Q: The target is PatD, a cyanobacterial heterocyst frequency control protein: MASAFDSSYRQFQQRLQQLQIQVVDASPHELRVAIAEIQQMFQLQIVPLAETIEASLSTQLQSIHTEINKQLRLLETDGVFLQAARQPTTAQQRKQQINHRLDLLLQYCAASLALQPQPDVFSDASASTPESSTKAPPTESN

The starting binder is a nanobody: QVQLQESGGGLVQAGGSLRLSCAASGSIGRIDVMGWYRQAPGKQREFVAISAPGLNLYAGSVKGRFTISRDNAKNTVYLQMNSLEPEDTAVYYCNVYTVNRKYWGQGTQVTVSA

Modelled complex:
């Protein structure tokens, strides 16, 4: 069973990935609405997780949250610039910047999940891995 | 698919240094996060260090003594371990996150004698 920390970060990842898909065809207005929803999700559902993580990791998680907040603010600005773009080439460049920033946000989500090294049951569903030779880090309790 | 090759473990006296390496190979997309974890006998696996874009993070117990670095061209992560103490004795595991997958190495033993 995934923890509430894992579930909240997975939901945030999924919403970021949905925005990556929306960038292809959504209007600038629709994208700005989606960005605002993601910012709200971060503040209401993700930031409070710093109080739920093991106290020895709270400073590290807060450092990641600072980077996420920075990128979300820049993402908002990207949306404003996309809406103001009057040439198709400028609009495409703004969409590329939005996608780059979404990739960074996804990498920071992965870093947050990495702070708590639980076995990742969900990654096994998509991986063909040498893990049958392994290794889920064994046990190790012997 | 993806294979992780760890190296650099061994036996060292307290106060000594070791450098761990972990190279990721195979059909991989972009690697998002690389990191190091450890498990001492009788303990749970714990976070040691991770490297993400623009951000290196450390467990409090190793901060100031260990340095993570990353060579993205070689898909390799390093852990420089200085001022080693017996409490650092553990199997050290490399961990790699790609887009939606997590991979573990087989581990390398680090033993620090008093």
């Amino acid at each position: 069973m995934a923890s509430a920390f894992d579930s909240s970060y997975r939901q945030f990842q999924q919403r970021l990935q949905q925005l990556q898909i929306q960038v292809v065809d959504a209007s600038p207005h629709e994208l700005r609405v989606a960005i605002a929803e993601i910012q709200q999700m971060f503040q209401l559902q993700i930031v409070p997780l710093a109080e739920t993580i093991e106290a020895s990791l709270s400073t590290q998680l807060q450092s990641i949250h600072t980077e996420i907040n920075k990128q979300l603010r820049l993402l908002e600005t990207d949306g404003v610039f996309l809406q103001a773009a009057r040439q198709p080439t400028t609009a495409q460049q703004r969409k590329q910047q939005i996608n780059h920033r979404l990739d960074l946000l996804l990498q920071y989500c992965a870093a947050s999940l990495a702070l708590q090294p639980q076995p990742d049951v969900f990654s096994d569903a998509s991986a063909s891995t040498p893990e049958s030779s392994t290794k889920a880090p064994p046990t190790e309790s012997n | 698919q993806v294979q992780l090759q760890e190296s650099g473990g061994g036996l060292v006296q307290a106060g000594g240094s070791l450098r761990l390496s972990c190279a990721a190979s195979g059909s991989i997309g972009r690697i998002d996060v690389m990191g190091w974890y450890r498990q001492a006998p009788g303990k749970q696996r714990e976070f040691v260090a991770i490297s993400a874009p623009g951000l290196n993070l450390y467990a409090g117990s190793v901060k100031g003594r260990f340095t993570i670095s990353r060579d993205n061209a070689k898909n390799t992560v390093y852990l420089q371990m200085n001022s080693l103490e017996p409490e650092d004795t553990a199997v050290y595991y490399c961990n790699v996150y790609t887009v939606n997958r997590k991979y573990w190495g087989q581990g390398t033993q680090v033993t620090v004698s008093a």

Where do they meet?

A: Mainly along the target's helices, around Leu57 to Glu67 and Asp103 to Leu115. The binder's Val33 and Ile50 cover a patch of target alanines, Ala110, Ala111 and Ala114. Numbering runs sequentially along each chain, with no antibody scheme. All structures and effects on binding here are predicted, not measured.

Q: Does Ile50Tyr improve binding over the starting design?

A: No, predicted binding declines sharply. Ile50, in CDR2, rests against the target's Ala111 and Ala114, whereas the mutant cannot be placed reliably. Alanines let a partner come very close to a helix, so there is probably no room for an aromatic ring.

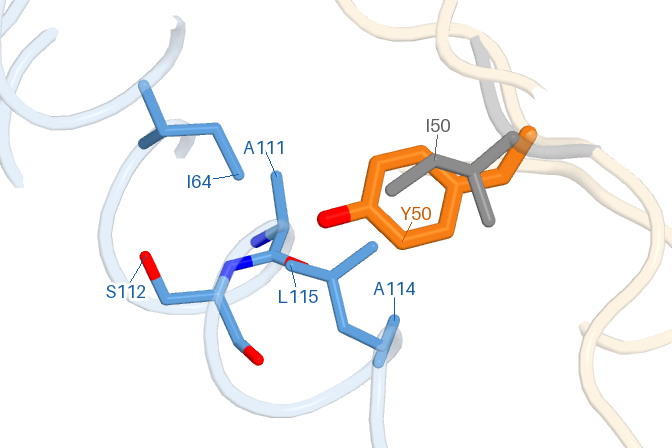
Ile50Tyr overlaid on the earlier pose, with the old side chain gray, the new one orange and target residues, including Ala111 and Ala114, blue. Here and below, any dashes link polar atoms that lie close in one sampled model; the description keeps to bonds found in a majority of the models.

Q: Does Ile50Val/Leu55Thr/Tyr58His favour binding or disfavour it?

A: It strongly disfavours it in the prediction, leaving no dependable pose. In the starting CDR2, Ile50 covers the alanines, Leu55 meets the target's Ile64, Glu67 and Tyr108, and Tyr58's backbone hydrogen-bonds to the target's Gln60. Lost hydrophobic surface may be responsible, but the swaps cannot be judged separately.

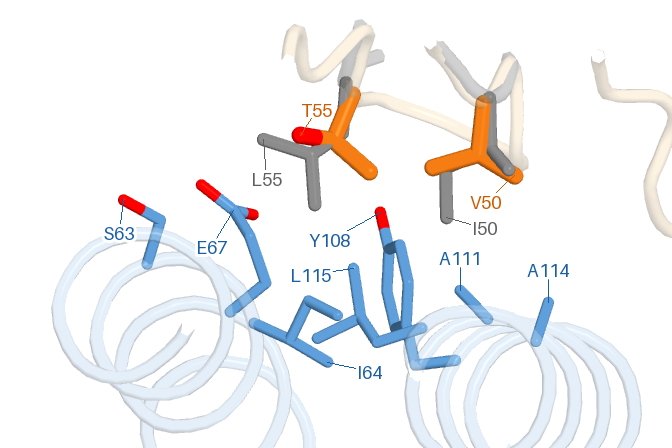
Leu55Thr and Ile50Val overlaid on the earlier pose, near the target's Ile64, Tyr108, Ala111 and Ala114.

Q: Is the Leu55Val mutant a stronger binder?

A: No, it is predicted to be far weaker. The nanobody sits differently, and valine meets the target's Ser63 instead of Ile64, Glu67 and Tyr108. Valine is still hydrophobic, but perhaps too small to span that surface.

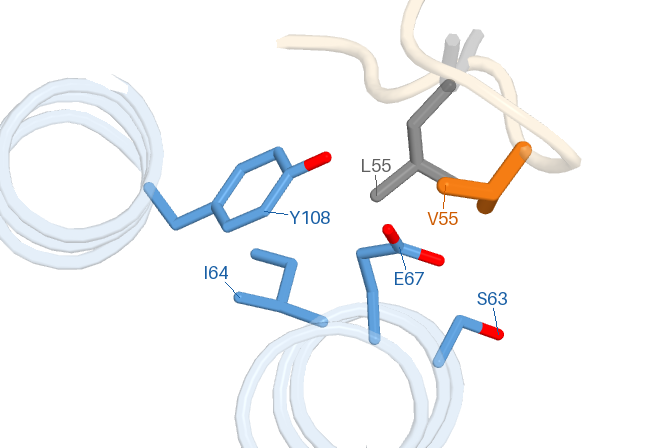
Leu55Val beside the target's Ser63, Ile64, Glu67 and Tyr108.

Q: How does Val33Phe/Pro53Glu/Arg101Pro affect the thermodynamic favourability of binding?

A: Computed favourability drops steeply, and no convincing complex emerges. Beforehand, Val33 touches the target's Ala110 and Ala111, Pro53 lies against its Leu104 and Gln107, and Arg101 only grazes PatD. A bulky ring over the alanines or a charge beside the leucine could each be costly.

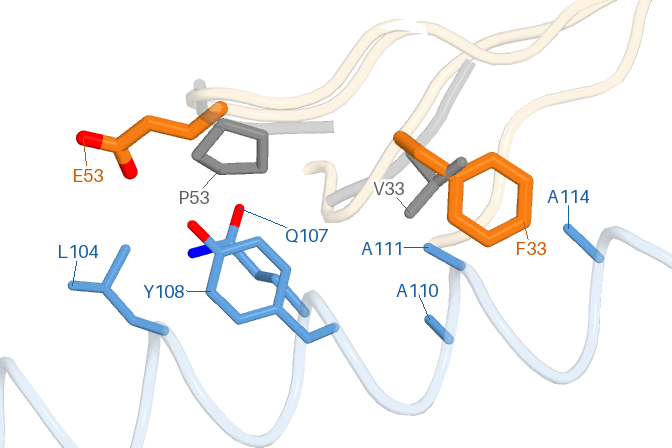
Val33Phe and Pro53Glu overlaid on the earlier pose, with the target's Leu104, Gln107, Ala110 and Ala111.

Q: Does Ile50Arg improve binding?

A: No, modelled binding declines greatly. Isoleucine's fit against the target's Ala111 and Ala114 gives way to an uncertain pose. Arginine is long and charged, and this nonpolar patch seems to offer neither space nor a countercharge.

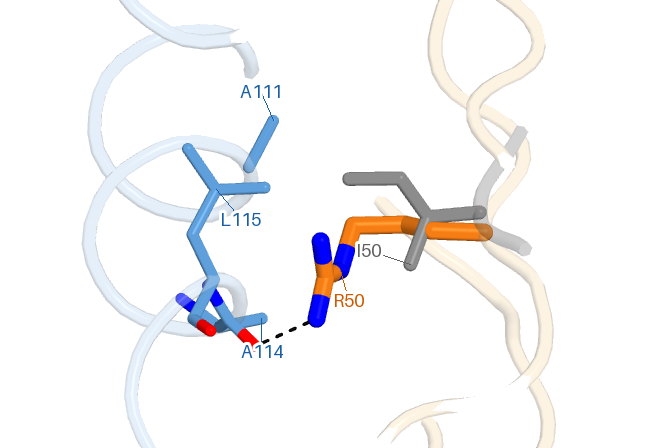
Ile50Arg with the target's Ala111, Ala114 and Leu115.

Q: Does Tyr97Lys favour binding or disfavour it?

A: It favours predicted binding, and this mutant becomes the current lead. Tyr97, in CDR3, contacts the target's Ala110, Leu113 and Ala114 and hydrogen-bonds to the Ala114 backbone. Lysine keeps only a contact with Ala114, while the pose shifts and the binder's Ile50 trades the target's Ala111 for Leu115. These contacts do not readily explain the gain.

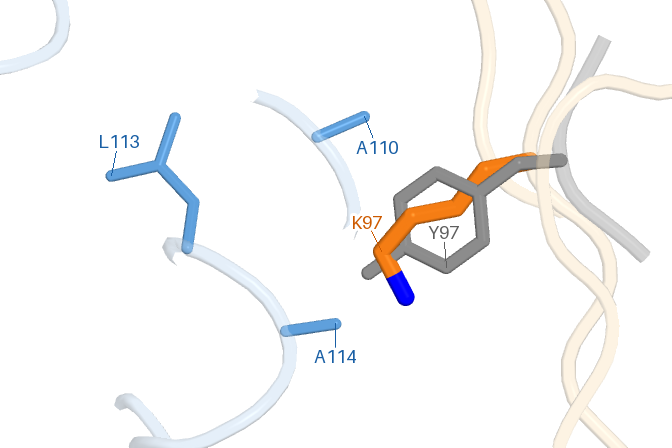
Tyr97Lys beside the target's Ala110, Leu113 and Ala114.

Q: Does adding Val33Ile make a stronger binder?

A: No, a much weaker one is predicted, with no trustworthy placement. Valine, in CDR1, sits against the target's Ala110 and Ala111. Isoleucine adds just one carbon, which suggests a very tight fit there.

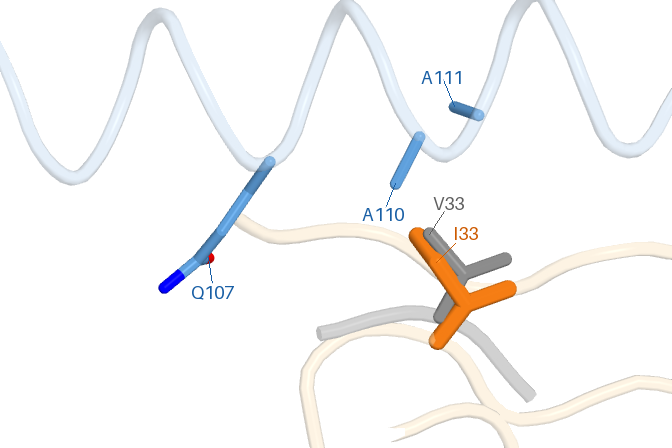
Val33Ile with the target's Gln107, Ala110 and Ala111.

Q: What does Arg101Gln do to the favourability of binding?

A: It is essentially unaffected in the model, so the swap is not kept. Neither side chain holds a steady contact with PatD. A shift brings the binder's Ala52 against the target's Tyr108, without evident benefit.

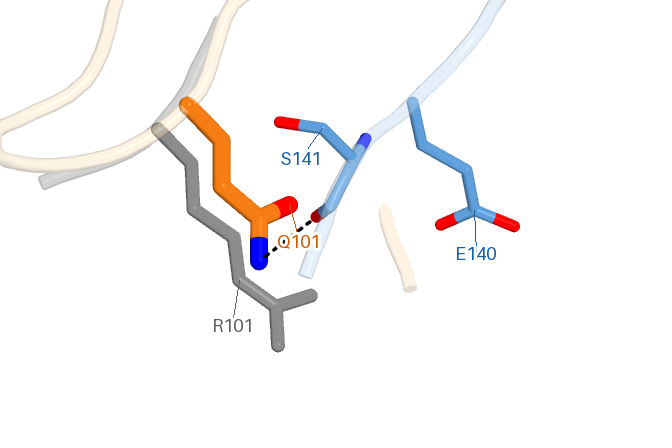
Arg101Gln with the target's Glu140 and Ser141.

Q: Compared with the current lead, does Leu57Ile/Arg101Gln/Lys102Gln improve binding?

A: Yes, predicted binding improves, and all three swaps carry forward. The binder's Ile57 touches the target's Gln60 and Ile64, as leucine does. Position 102 exchanges a salt bridge to the target's Asp120 for contact with Phe122, and Gln101 only brushes PatD. As the pose adjusts, Ile50 returns from the target's Leu115 to Ala111, Ala52 meets its Tyr108, and Leu55 leaves its Glu67. Arg101Gln is neutral alone, so the other swaps or the combination presumably matter.

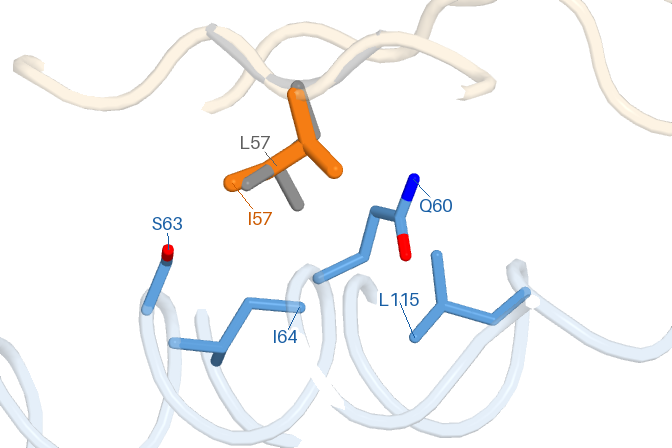
Leu57Ile, with the old binder overlaid on the new pose, near the target's Gln60 and Ile64.

Q: Does Tyr103Lys favour binding or disfavour it?

A: Neither, the prediction suggests, and the current lead stands. The binder's Tyr103 only skims the target's Ser123, and lysine finds no lasting partner. The binder's Trp104 gains contact with the target's Pro117, to little effect.

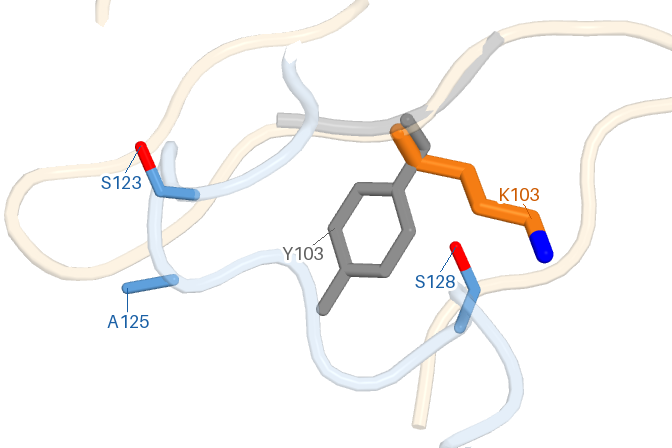
Tyr103Lys with the target's Ser123, Ala125 and Ser128.

Q: Is the Val99Ile mutant a stronger binder?

A: No, it is expected to bind about as well, and is set aside. Valine has no stable target contact, and isoleucine only just reaches the target's Gln17, apparently too lightly to count.

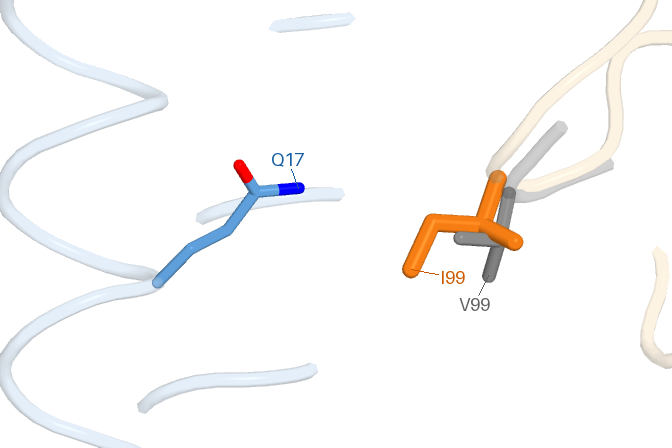
Val99Ile beside the target's Gln17.

Q: How is the favourability of binding affected by Gly29Asn/Asp32Asn/Val99Ile?

A: It goes up in the prediction, making this the current lead. Ile99 now lies against the target's Gln17 and Leu106, with a backbone hydrogen bond to its Arg10. Asp32 touches and hydrogen-bonds to the target's Gln107, while Asn32 bonds to it through the backbone. Position 29 stays unengaged, but the binder's unchanged Ile31 settles onto the target's Asp103, Leu106 and Gln107. Since Val99Ile alone does little, the swaps may reseat CDR1 and CDR3 together.

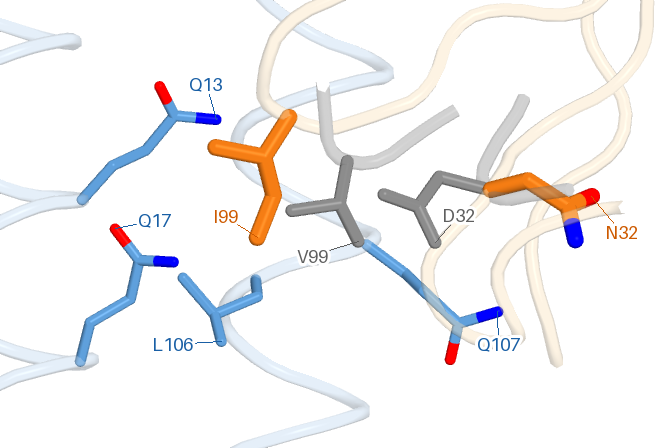
Val99Ile and Asp32Asn with the target's Gln13, Gln17, Leu106 and Gln107.

Q: Does Asn32Asp/Leu55Ser/Tyr58His improve on that?

A: No, predicted binding declines severely, and the pose becomes unreliable. In the current lead, Asn32 and Tyr58 make backbone hydrogen bonds to the target's Gln107 and Gln60, and Leu55 spans its Ile64, Glu67 and Tyr108. Earlier designs accommodate Asp32, so small, polar Ser55 is a likelier cause, though His58 may contribute.

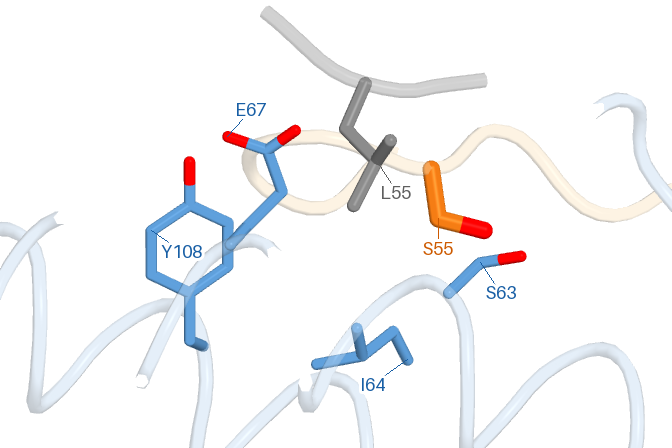
Leu55Ser among the target's Ser63, Ile64, Glu67 and Tyr108.

Q: Does Asn56Asp/Lys97Tyr/Gln101Gly favour binding or disfavour it?

A: Neither, according to the model, so none is kept. Restoring tyrosine removes Lys97's positive charge from near the target's Arg10 and adds contact with its Ala110. However, position 101 loses the target's Ser128 and Ile50 loses its Ala111, while position 56 remains without a steady partner. Gains and losses may cancel, and lysine is evidently not essential at 97.

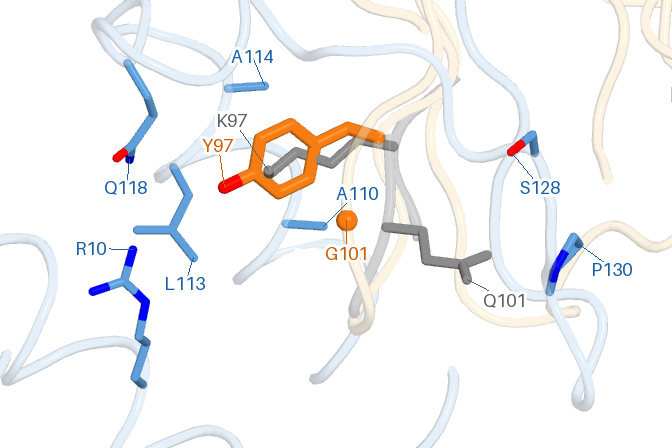
Lys97Tyr and Gln101Gly with the target's Arg10, Ala110, Leu113, Ala114 and Ser128.

Q: Is Ile31Val/Asn32Arg/Pro53Val a stronger binder?

A: No, it is predicted to be weaker. Val31 loses isoleucine's hold on the target's Asp103, Leu106 and Gln107. Arg32 touches that glutamine without the former backbone hydrogen bond, while Val53 keeps proline's contacts and adds a backbone bond to it. The CDR1 losses plausibly outweigh this and new CDR3 contacts with the target's Phe122 and Ser123, but no swap is isolated.

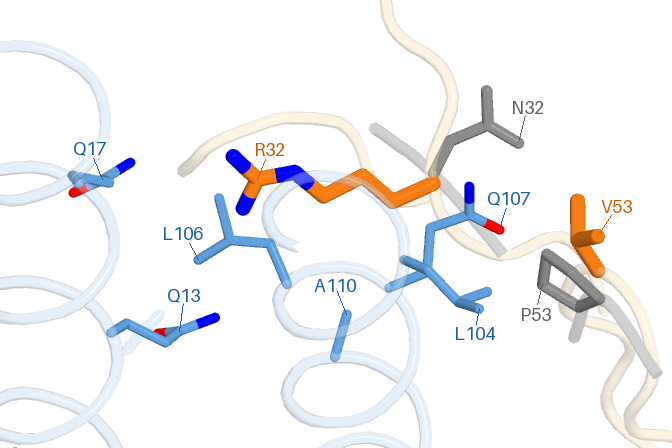
Pro53Val and Asn32Arg near the target's Leu104, Leu106 and Gln107.

Q: What happens to the favourability of binding with Val33Asn/Leu55Arg/Ile99Gln?

A: Computed favourability falls a long way, with no credible pose. Three hydrophobic side chains turn polar or charged: Val33 over the target's alanines, Leu55 by its Ile64 and Tyr108, and Ile99 by its Leu106. Burying polar groups without partners is costly, which may explain the combined loss.

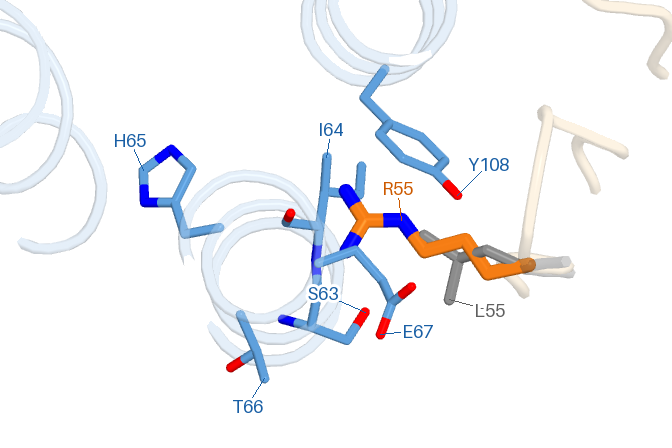
Leu55Arg overlaid on the earlier pose, near the target's Ile64, Glu67 and Tyr108.

Q: Does Arg30Tyr/Ala59Asp/Ile99Val improve binding over the current lead?

A: No, modelled binding declines. Arg30's salt bridge with the target's Asp103 becomes a hydrogen bond and contact from neutral tyrosine. Val99 keeps the target's Leu106 but loses Gln17 and the bond to Arg10. Position 59 hardly reaches the target's Gln60 either way. The losses at 30 and 99 could both matter, despite the binder's Gln102 regaining the target's Phe122.

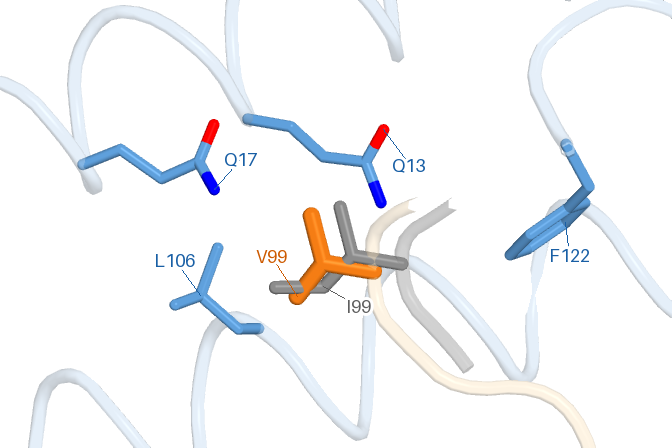
Ile99Val with the target's Gln13, Gln17, Leu106 and Phe122.

Q: Does Leu55Ile favour binding or disfavour it?

A: Neither, it seems: predicted binding is on a par, and leucine stays. Isoleucine keeps the target's Glu67 but exchanges Ile64 and Tyr108 for Ser63. Leucine's exact contacts thus look dispensable here. Hydrophobic bulk may matter more, although the valine comparison comes from an earlier design.

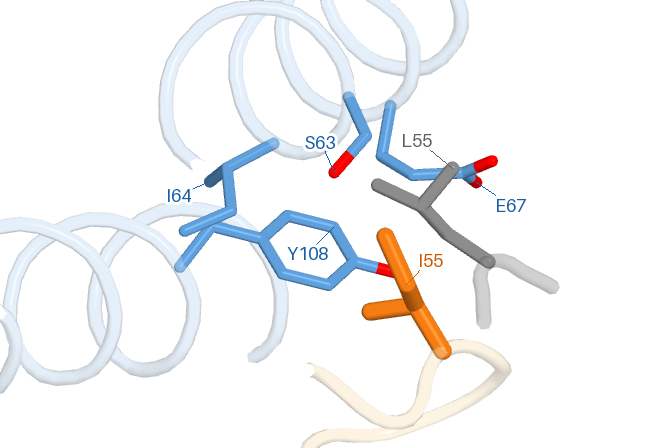
Leu55Ile beside the target's Ser63, Ile64, Glu67 and Tyr108.

Q: Which design comes out best overall?

A: The one carrying Gly29Asn/Asp32Asn/Leu57Ile/Tyr97Lys/Val99Ile/Arg101Gln/Lys102Gln, which has a confidently modelled interface and is predicted to bind far better than the start.

Its sequence is: QVQLQESGGGLVQAGGSLRLSCAASGSINRINVMGWYRQAPGKQREFVAISAPGLNIYAGSVKGRFTISRDNAKNTVYLQMNSLEPEDTAVYYCNVKTINQQYWGQGTQVTVSA

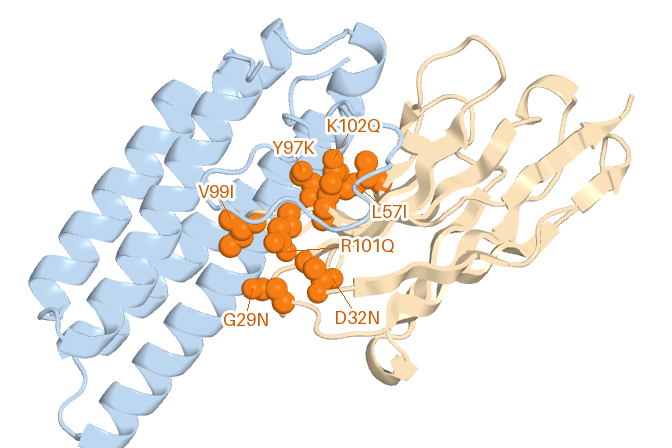
The whole final complex, with the target pale blue, the binder pale orange and side chains that differ from the start as orange spheres.

Q: What does this target want from a binder?

A: The predictions favour compact hydrophobic side chains over the target's Ala110, Ala111 and Ala114, namely the binder's Val33 and Ile50. Binder position 55 suits leucine or isoleucine, while Ala52, Pro53 and Ile57 extend the nonpolar surface across the target's Tyr108, Leu104 and Ile64. The framework contributes too, with Phe47 against the target's Leu57 and Leu115, and Tyr37 hydrogen-bonding to its Ala114 backbone.

Around that core, the favoured design pairs Arg30 with the target's Asp103 and sets Ile31 and Ile99 against its Leu106, though the support for these comes from combined swaps. Binder position 97 can hold lysine or tyrosine depending on context, and 101 and 103 appear tolerant.

The predictions argue against extra bulk at 33 or 50, charge at 50, and a smaller side chain at 55. Polar replacements at 33 and 55, seen only alongside other swaps, also look best avoided.